Mutation trials on a nanobody against an Arm DNA-binding domain

The target was an Arm DNA-binding domain-containing protein from Flavobacteriaceae.

Target sequence: MNKHKIRVLFVIALNRIKKNNQAPIYCRITYNKKRKKFSTGIFINPDDWNSKQQIAKPPNKYKNLNTQLSLISQKINEAFLMLQILPNG

Starting nanobody, numbered sequentially along the chain: QVQLVESGGGLVQPGGSLRLSCAASGSIAVISTMGWYRQAPGKQRELVAHIGYFGGTDYADSVKGRFTISRDNAKNTVYLQMNSLKPEDTAVYYCNEEALYQLSSPSDPFTEYDSWGQGTQVTVSS

Predicted structure:
């Protein structure tokens, strides 16, 4: 059994904001004190991003975006879980 | 190791269409964002379009309404349908993948790569 938990966090890269005030969302994975980061391909107006709650607001406007972020997190957690279940890989 | 292979470039008349393809071979990503960049002679490389794993898209303003990006996750392939082509679309088009890959290591189970293809020439001229 792994003694470490995986954490998936979405972060906004304000230093890469486009002229239309859209900033890219990156996915950051933390496990065993190591961090990996990759682009989600999703962009958001930073004023609409709630980093503490990890959602775009208002939820009605961003239903599809928030669903895509949830699916990304789910896929990563499922890949991690499968590694833990399989005997000696 | 991941190899990106572009195809579909060529010479076309103004107003014509081309479809670019880019297949990723080797390791299969857990999650990836794929896209197309282009570089015209004497200019810097610029983003054309990105597509996320679950279908979110983003386009350069200069190609909106004319170009459509799509992907087939089962084939790990991204496509760019280019319609209403103009001479200013002339460039080398590069495929890009930013991806997360799973490793078998319990202590470090994921790695990320930023991969590029070698490019395919698109020329729009009469």
């Amino acid at each position: 059994m792994n003694k470490h938990k995986i954490r998936v966090l979405f972060v906004i890269a304000l230093n890469r904001i486009k002229k239309n005030n859209q900033a890219p969302i990156y996915c950051r994975i933390t496990y065993n004190k190591k961090r990996k980061k990759f682009s989600t391909g999703i962009f958001i107006n930073p004023d609409d991003w709630n980093s503490k709650q990890q959602i775009a607001k208002p939820p009605n406007k961003y239903k599809n975006l928030n669903t895509q972020l949830s699916l990304i997190s789910q896929k990563i957690n499922e890949a991690f879980l499968m590694l833990q279940i399989l005997p000696n890989g | 190791q991941v190899q990106l292979v572009e195809s579909g470039g060529g010479l076309v008349q103004p107003g014509g269409s081309l479809r670019l393809s880019c297949a990723a071979s080797g390791s299969i990503a857990v999650i990836s964002t794929m896209g197309w960049y282009r570089q015209a002679p004497g200019k810097q490389r610029e983003l054309v379009a990105h597509i996320g794993y679950f279908g979110g898209t983003d386009y350069a303003d200069s190609v909106k309404g004319r170009f459509t990006i799509s992907r087939d996750n089962a084939k790990n392939t991204v496509y760019l349908q280019m319609n209403s082509l103009k001479p200013e679309d002339t460039a080398v088009y590069y495929c890009n993948e930013e991806a997360l890959y799973q490793l078998s290591s319990p202590s470090d189970p994921f790695t990320e790569y930023d991969s590029w293809g070698q490019g395919t020439q698109v020329t729009v001229s009469s």

Every structure and binding outcome described here was predicted by computer, not measured.

Trial 1. The nanobody's Phe54 to Ile (CDR2) and Thr111 to Glu (CDR3) made predicted binding much weaker than in the starting design, which remained the current lead. Phe54 had rested against the target's helical Leu71 and Ile72. Isoleucine kept both and added Gln68, while position 111 only grazed target Lys36 either way. The contacts did not explain so large a drop.

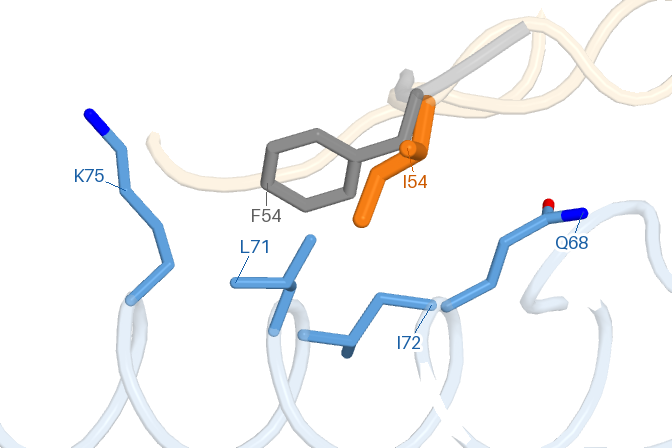
Phe54 to Ile beside target Gln68, Leu71, Ile72 and Lys75, with the old side chain gray, the new one orange and target residues blue. These views use one predicted model apiece and draw its polar contacts as dashes; the discussion ignores those that don't recur across predictions.

Trial 2. With Val30 to Ile (CDR1), Gly55 to Ile (CDR2), and Asp108 to Gln and Glu112 to Leu (CDR3), computed binding went down. Leu112 spread along the target strand from Lys36 to Phe38, but Gln108 lost the aspartate's salt bridge to Lys36, and Ile30 lost target Lys75. The binder's Thr33 also gave up hydrogen bonds to target Thr40 and Gly41. These losses may have outweighed the added packing.

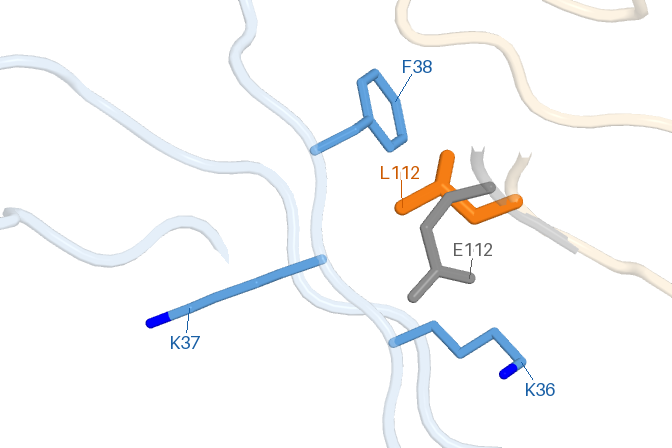
Glu112 to Leu beside target Lys36, Lys37 and Phe38.

Trial 3. Ser107 to Arg and Phe110 to Asp, both in CDR3, gave a variant predicted to bind far more weakly. It could not be placed reliably on the target. Phe110 had nestled among the target's Ile6, Ile76, Ala79 and Phe80, and burying a carboxylate in that greasy pocket would probably be costly, although Arg107 may have contributed.

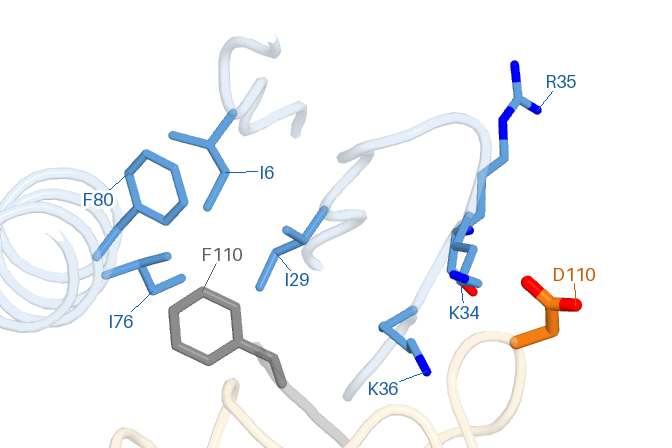
Phe110 to Asp, laid onto the earlier design's pose, near target Ile6, Ile29, Lys36, Ile76 and Phe80.

Trial 4. Tyr53 to Glu (CDR2), together with Glu98 to Arg, Gln102 to Pro and Pro106 to Leu (CDR3), weakened predicted binding. Glu53 formed a salt bridge with target Lys75, where the tyrosine had packed, and Leu106 reached target Leu83 and Gln84. However, Pro102 could not reproduce the glutamine's hydrogen bond to the backbone of target Ala79, and the binder's Thr33 and Ser107 also lost hydrogen bonds.

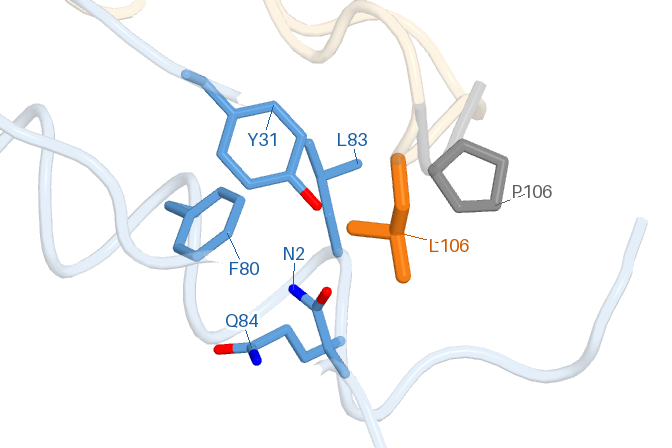
Pro106 to Leu near target Tyr31, Phe80, Leu83 and Gln84.

Trial 5. After Val30 to Ser (CDR1) and Ser107 to Arg, Pro109 to Lys and Glu112 to Pro (CDR3), computed binding fell sharply, with no dependable pose. Val30 had touched target Lys75 and Ala79, Pro109 had lain against Tyr31, Phe80 and Leu83, and Glu112 against Lys36. Making two nonpolar contacts polar while adding positive charge near a lysine-rich strand was a plausible cause.

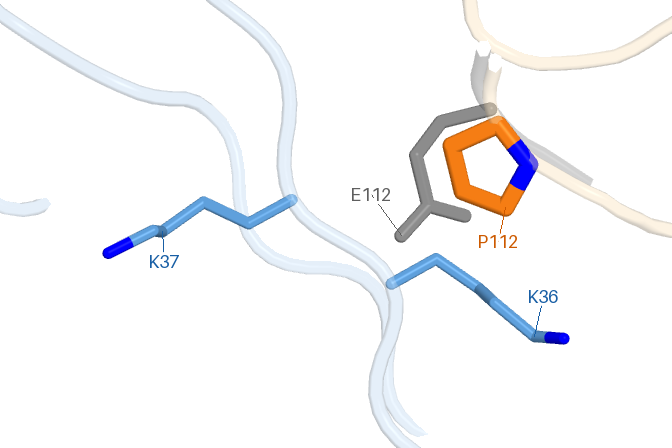
Glu112 to Pro, laid onto the earlier design's pose, beside target Lys36 and Lys37.

Trial 6. Gly56 to Thr (CDR2) and Pro109 to Arg (CDR3) left predicted binding weaker. Thr56 touched target Ile42 but lacked the glycine's backbone hydrogen bond to Gln68. Arg109 kept target Tyr31 and Leu83 but lost Phe80. The binder's Gln102, Pro106 and Phe110 also lost hydrogen bonds, suggesting that the rigid proline had helped hold CDR3 in shape.

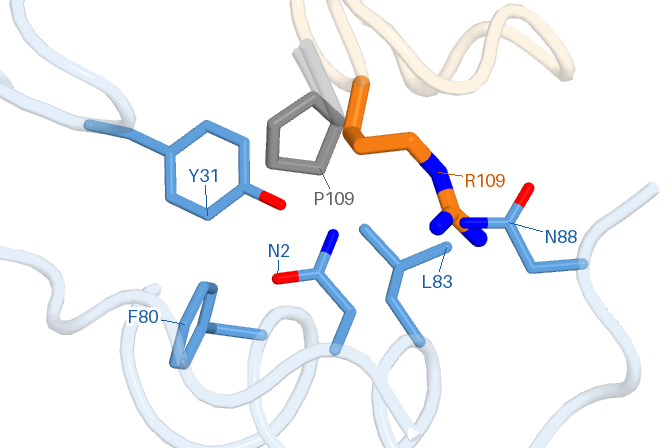
Pro109 to Arg near target Tyr31, Phe80 and Leu83.

Trial 7. The variant with Thr33 to Ser (CDR1), Tyr53 to Trp (CDR2), and Glu98 to Leu and Leu100 to Ile (CDR3) was predicted to bind much more weakly. Its placement was uncertain. Thr33 had hydrogen-bonded to the target backbone from Ser39 to Gly41, and Leu100 had fitted against target Ile29, Phe38 and Ile76. These close fits may have been sensitive to shape, but no single mutation could be blamed.

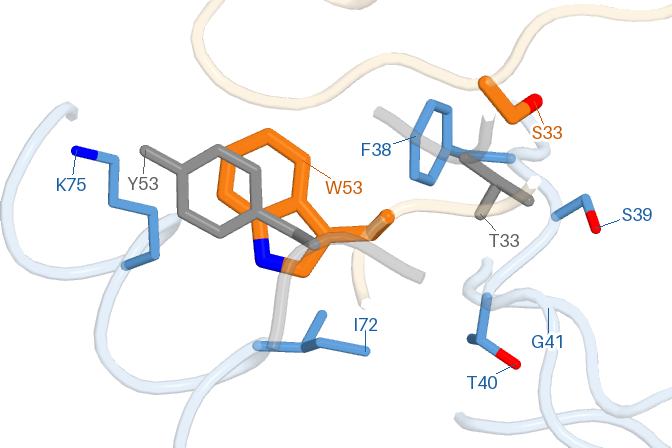
Thr33 to Ser and Tyr53 to Trp near target Phe38, Ser39, Thr40, Gly41, Ile72 and Lys75.

Trial 8. Phe54 to Asp (CDR2) and Leu103 to Tyr (CDR3) sent computed binding steeply down. No trustworthy pose emerged. Leu103 had only brushed target Leu83, so the likelier problem was a charged aspartate replacing the ring that covered the target's nonpolar Leu71 and Ile72.

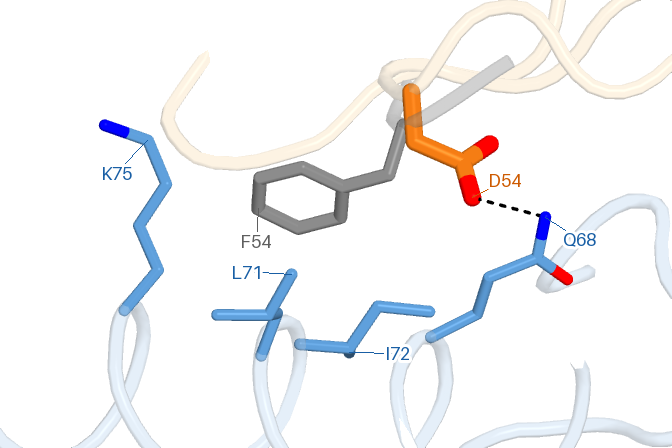
Phe54 to Asp near target Gln68, Leu71, Ile72 and Lys75.

Trial 9. With Thr33 to Val (CDR1) and Gly52 to Ala (CDR2), the nanobody was predicted to bind more tightly and became the current lead. Valine gave up the threonine's hydrogen bonds but lay against target Ser39, Thr40 and Gly41. The new methyl of Ala52 met target Gly41, and the binder's His50 reached target Phe43. Small nonpolar groups seemed to suit this stretch, where glycine leaves the backbone accessible.

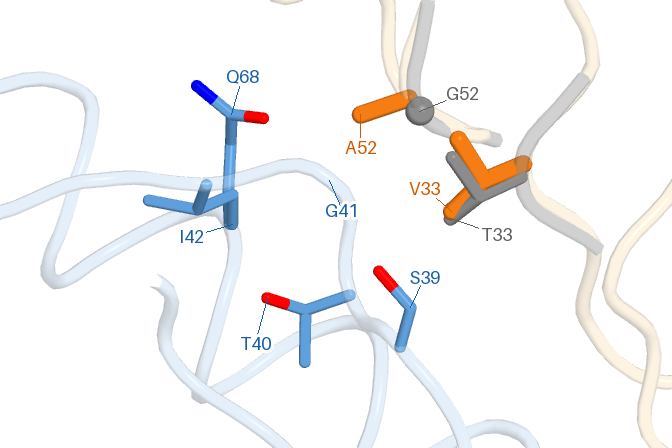
Thr33 to Val and Gly52 to Ala beside target Ser39, Thr40, Gly41 and Ile42.

Trial 10. Phe54 to Val alone, in CDR2, weakened predicted binding relative to the new lead. Valine touched target Ile42, Gln68 and Ile72 but no longer Leu71. Tested alone, this mutation suggested that a small branched side chain could not replace a broad ring on the helix, even with new neighbors.

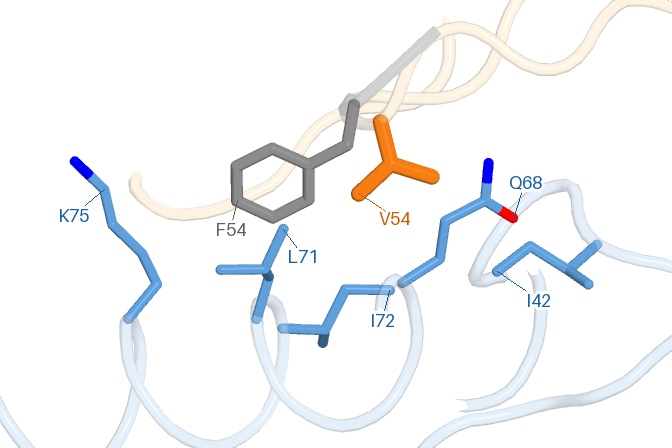
Phe54 to Val among target Ile42, Gln68, Leu71 and Ile72.

Trial 11. Ala52 to Tyr and Asp58 to Val (CDR2), plus Leu100 to Ile and Glu112 to Tyr (CDR3), produced far weaker predicted binding. The complex could not be modelled reliably. Ala52 had sat directly against target Gly41, probably leaving little room for tyrosine. Val58 could not keep the salt bridge to target Lys18, and Ile100 again altered a well-packed leucine.

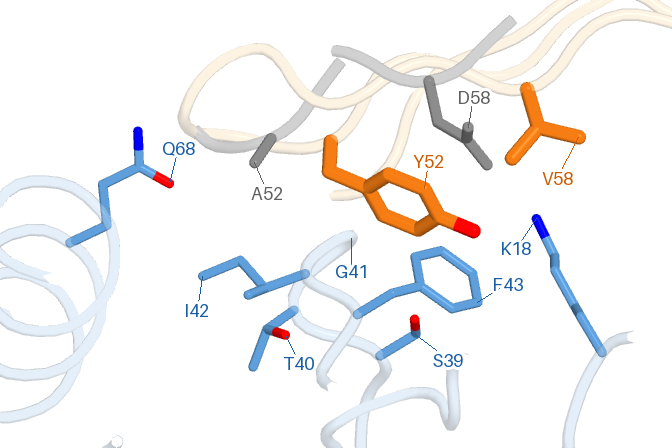
Ala52 to Tyr and Asp58 to Val near target Lys18, Thr40, Gly41, Ile42 and Phe43.

Trial 12. Computed binding went down with Tyr53 to His and Phe54 to Leu, both in CDR2. His53 still leaned on target Lys75, whereas Leu54 touched Gln68 and Leu71 but lost Ile72. Like valine, leucine covered only half of the target's Leu71 and Ile72 pair, which may have contributed.

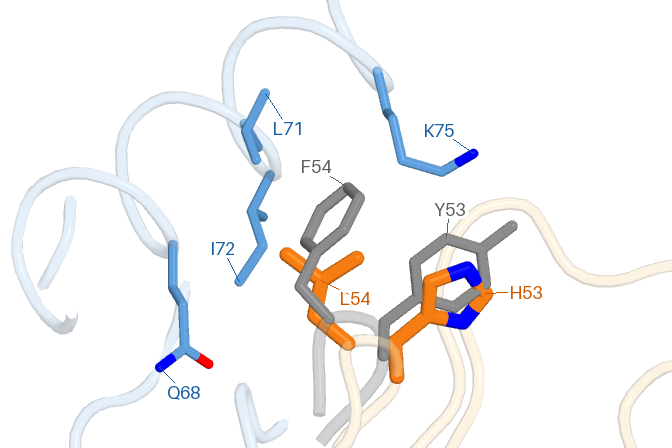
Phe54 to Leu and Tyr53 to His beside target Gln68, Leu71, Ile72 and Lys75.

Trial 13. Asp58 to Phe, in CDR2, left predicted binding about the same, and the current lead was kept. The salt bridge to target Lys18 gave way to packing against target Phe43, and the binder's His50 gained a hydrogen bond to the backbone of target Gly41. The gains apparently balanced the lost charge pair.

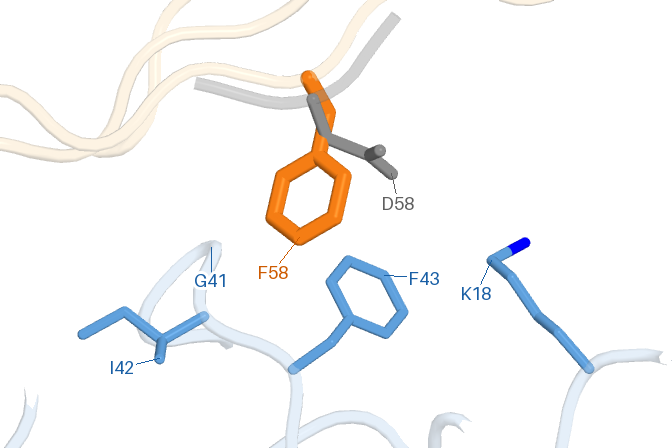
Asp58 to Phe near target Lys18, Gly41, Ile42 and Phe43.

Trial 14. Val33 to Ala (CDR1) with Phe110 to Tyr (CDR3) was predicted to bind more weakly. Ala33 only skimmed target Ser39 to Gly41, where valine had packed. Tyr110 stayed in the pocket and added hydrogen bonds to the backbone of target Ile76 and Phe80. Either the lost packing or the cost of burying a hydroxyl could have been responsible.

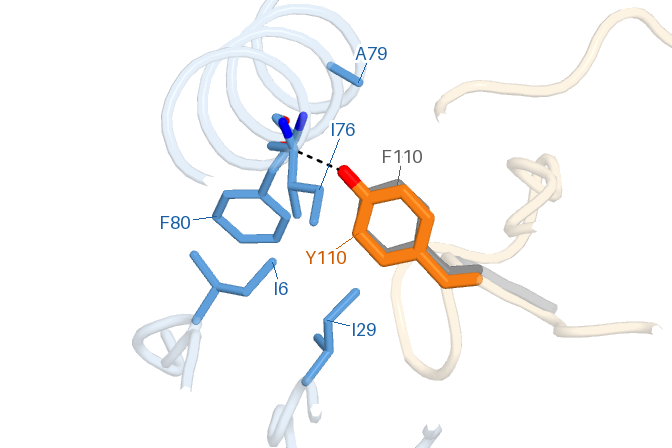
Phe110 to Tyr among target Ile6, Ile29, Ile76, Ala79 and Phe80.

Trial 15. Gly56 to Ser, in CDR2, made predicted binding stronger, and this variant became the current lead. Glycine had lightly touched target Gln68, and serine made only faint contact with Gly41, Ile42 and Gln68. Elsewhere, the binder's His50, Phe54 and Phe110 gained packing against target Gly41, Gln68 and Ile29, respectively. The benefit may have been indirect, with serine steadying a flexible loop.

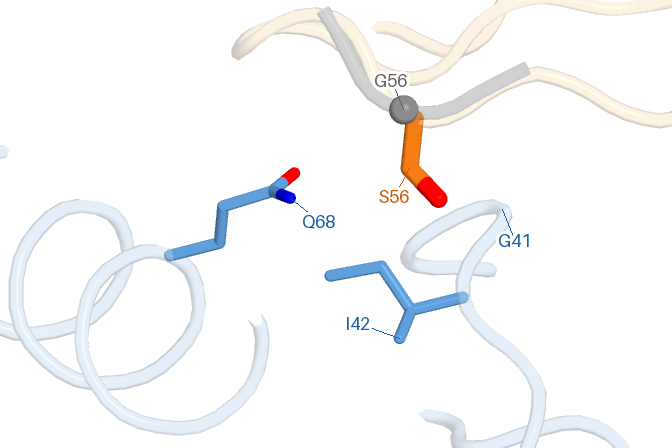
Gly56 to Ser beside target Gly41, Ile42 and Gln68.

Trial 16. Val33 to Thr (CDR1), Ser56 to Asn (CDR2), and Gln102 to Arg and Thr111 to Lys (CDR3) lowered computed binding greatly. Thr33 regained a hydrogen bond to target Thr40 but lost the valine's packing. Asn56 no longer reached target Gln68, Arg102 lost the hydrogen bond to Ala79, and Lys111 found no stable partner. Changing two residues from earlier gains probably mattered, though neither was tested separately.

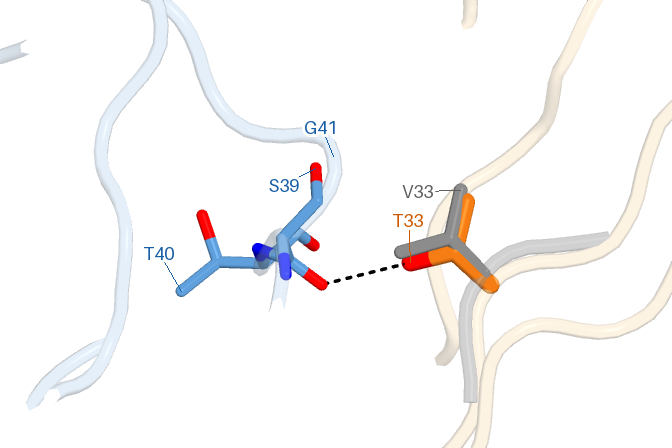
Val33 to Thr beside target Ser39, Thr40 and Gly41.

Trial 17. Ala99 to Gly, Gln102 to Arg, Asp108 to Tyr and Glu112 to Thr, all in CDR3, raised computed binding and gave a new current lead. Tyr108 traded the salt bridge to target Lys36 for packing against Ile29, Tyr31, Lys34 and Lys36, plus hydrogen bonds to the backbone of Ile29 and Lys36. Arg102 moved from target Ala79 to Leu83, Thr112 grazed Phe38, and position 99 still made no lasting contact. A ring lying along lysine stems with its hydroxyl anchored was the likeliest source of the gain, but it was not isolated.

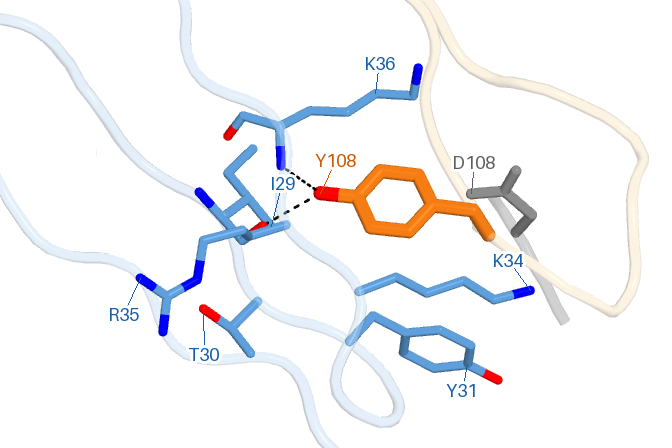
Asp108 to Tyr among target Ile29, Tyr31, Lys34 and Lys36.

Trial 18. With His50 to Gln, Phe54 to Ser and Asp58 to Gln (CDR2), and Pro106 to Met (CDR3), predicted binding was weaker. Ser54 hydrogen-bonded to target Gln68 but abandoned Leu71 and Ile72, and Gln50 largely withdrew from Gly41 and Phe43. Gln58 kept a hydrogen bond to target Lys18, while position 106 remained peripheral. Polar contacts seemed a poor exchange for ring packing.

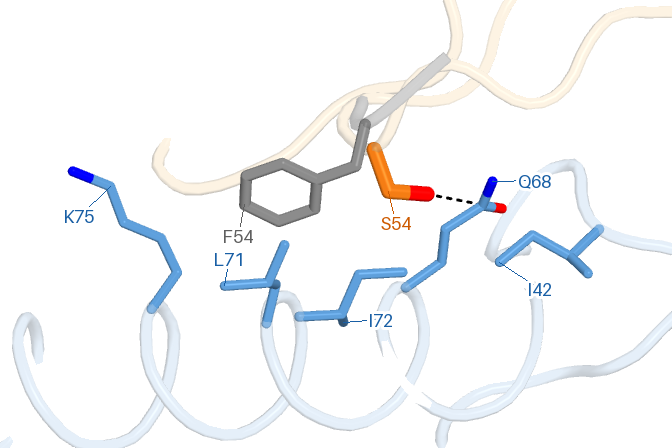
Phe54 to Ser near target Gln68, Leu71 and Ile72.

Trial 19. Phe110 to Met, in CDR3, was predicted to make the nanobody bind more weakly. Methionine kept target Ala79 and Phe80 but lost Ile29 and Ile76, and the binder's Tyr108 lost both hydrogen bonds to the target backbone. The phenyl ring apparently filled the pocket better and supported the nearby tyrosine.

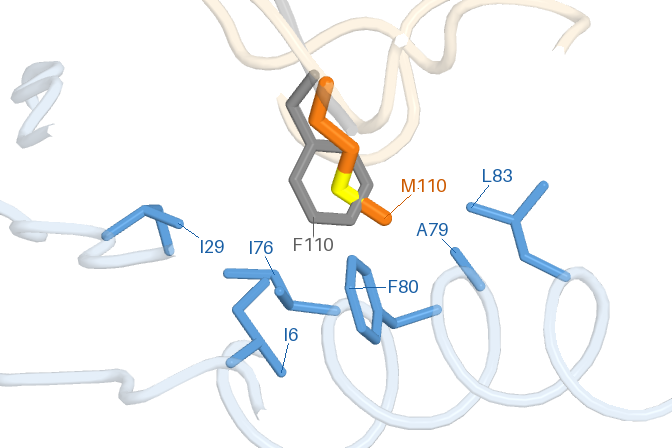
Phe110 to Met among target Ile29, Ile76, Ala79 and Phe80.

The best design came from trial 17. It had a confidently modelled interface and was predicted to bind far more tightly than the starting nanobody. It carried Thr33 to Val, Gly52 to Ala, Gly56 to Ser, Ala99 to Gly, Gln102 to Arg, Asp108 to Tyr and Glu112 to Thr.

Final sequence: QVQLVESGGGLVQPGGSLRLSCAASGSIAVISVMGWYRQAPGKQRELVAHIAYFGSTDYADSVKGRFTISRDNAKNTVYLQMNSLKPEDTAVYYCNEEGLYRLSSPSYPFTTYDSWGQGTQVTVSS

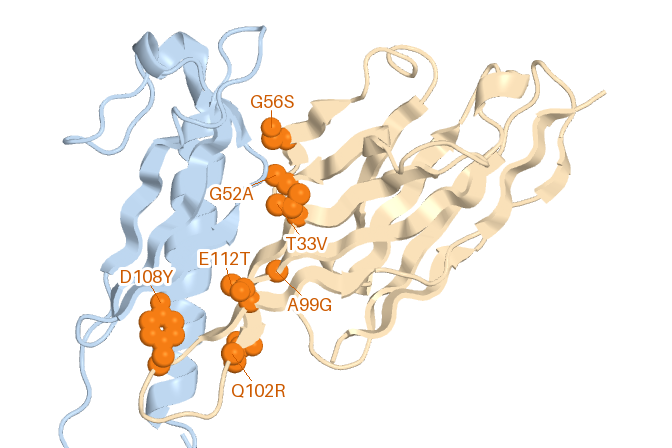
The whole final complex, with the target pale blue, the binder pale orange and side chains that differ from the start as orange spheres.

Overall, the predictions favored close nonpolar packing between the target's helix and strands. In the binder, that meant Phe110 against target Ile29, Ile76, Ala79 and Phe80, flanked by Leu100 and Pro109, with Tyr108 along the strands and Phe54 across target Leu71 and Ile72. Val30, Ile31 and Tyr53 stayed against target Lys75. Around target Gly41, the predictions favored compact Val33 and Ala52, with His50 and a small serine at binder position 56. Position 58 accepted either aspartate or phenylalanine. They disfavored smaller or charged replacements for Phe54 and Phe110 and, less certainly because other mutations came along, positive charge at 109, isoleucine at 100 and bulk at 52.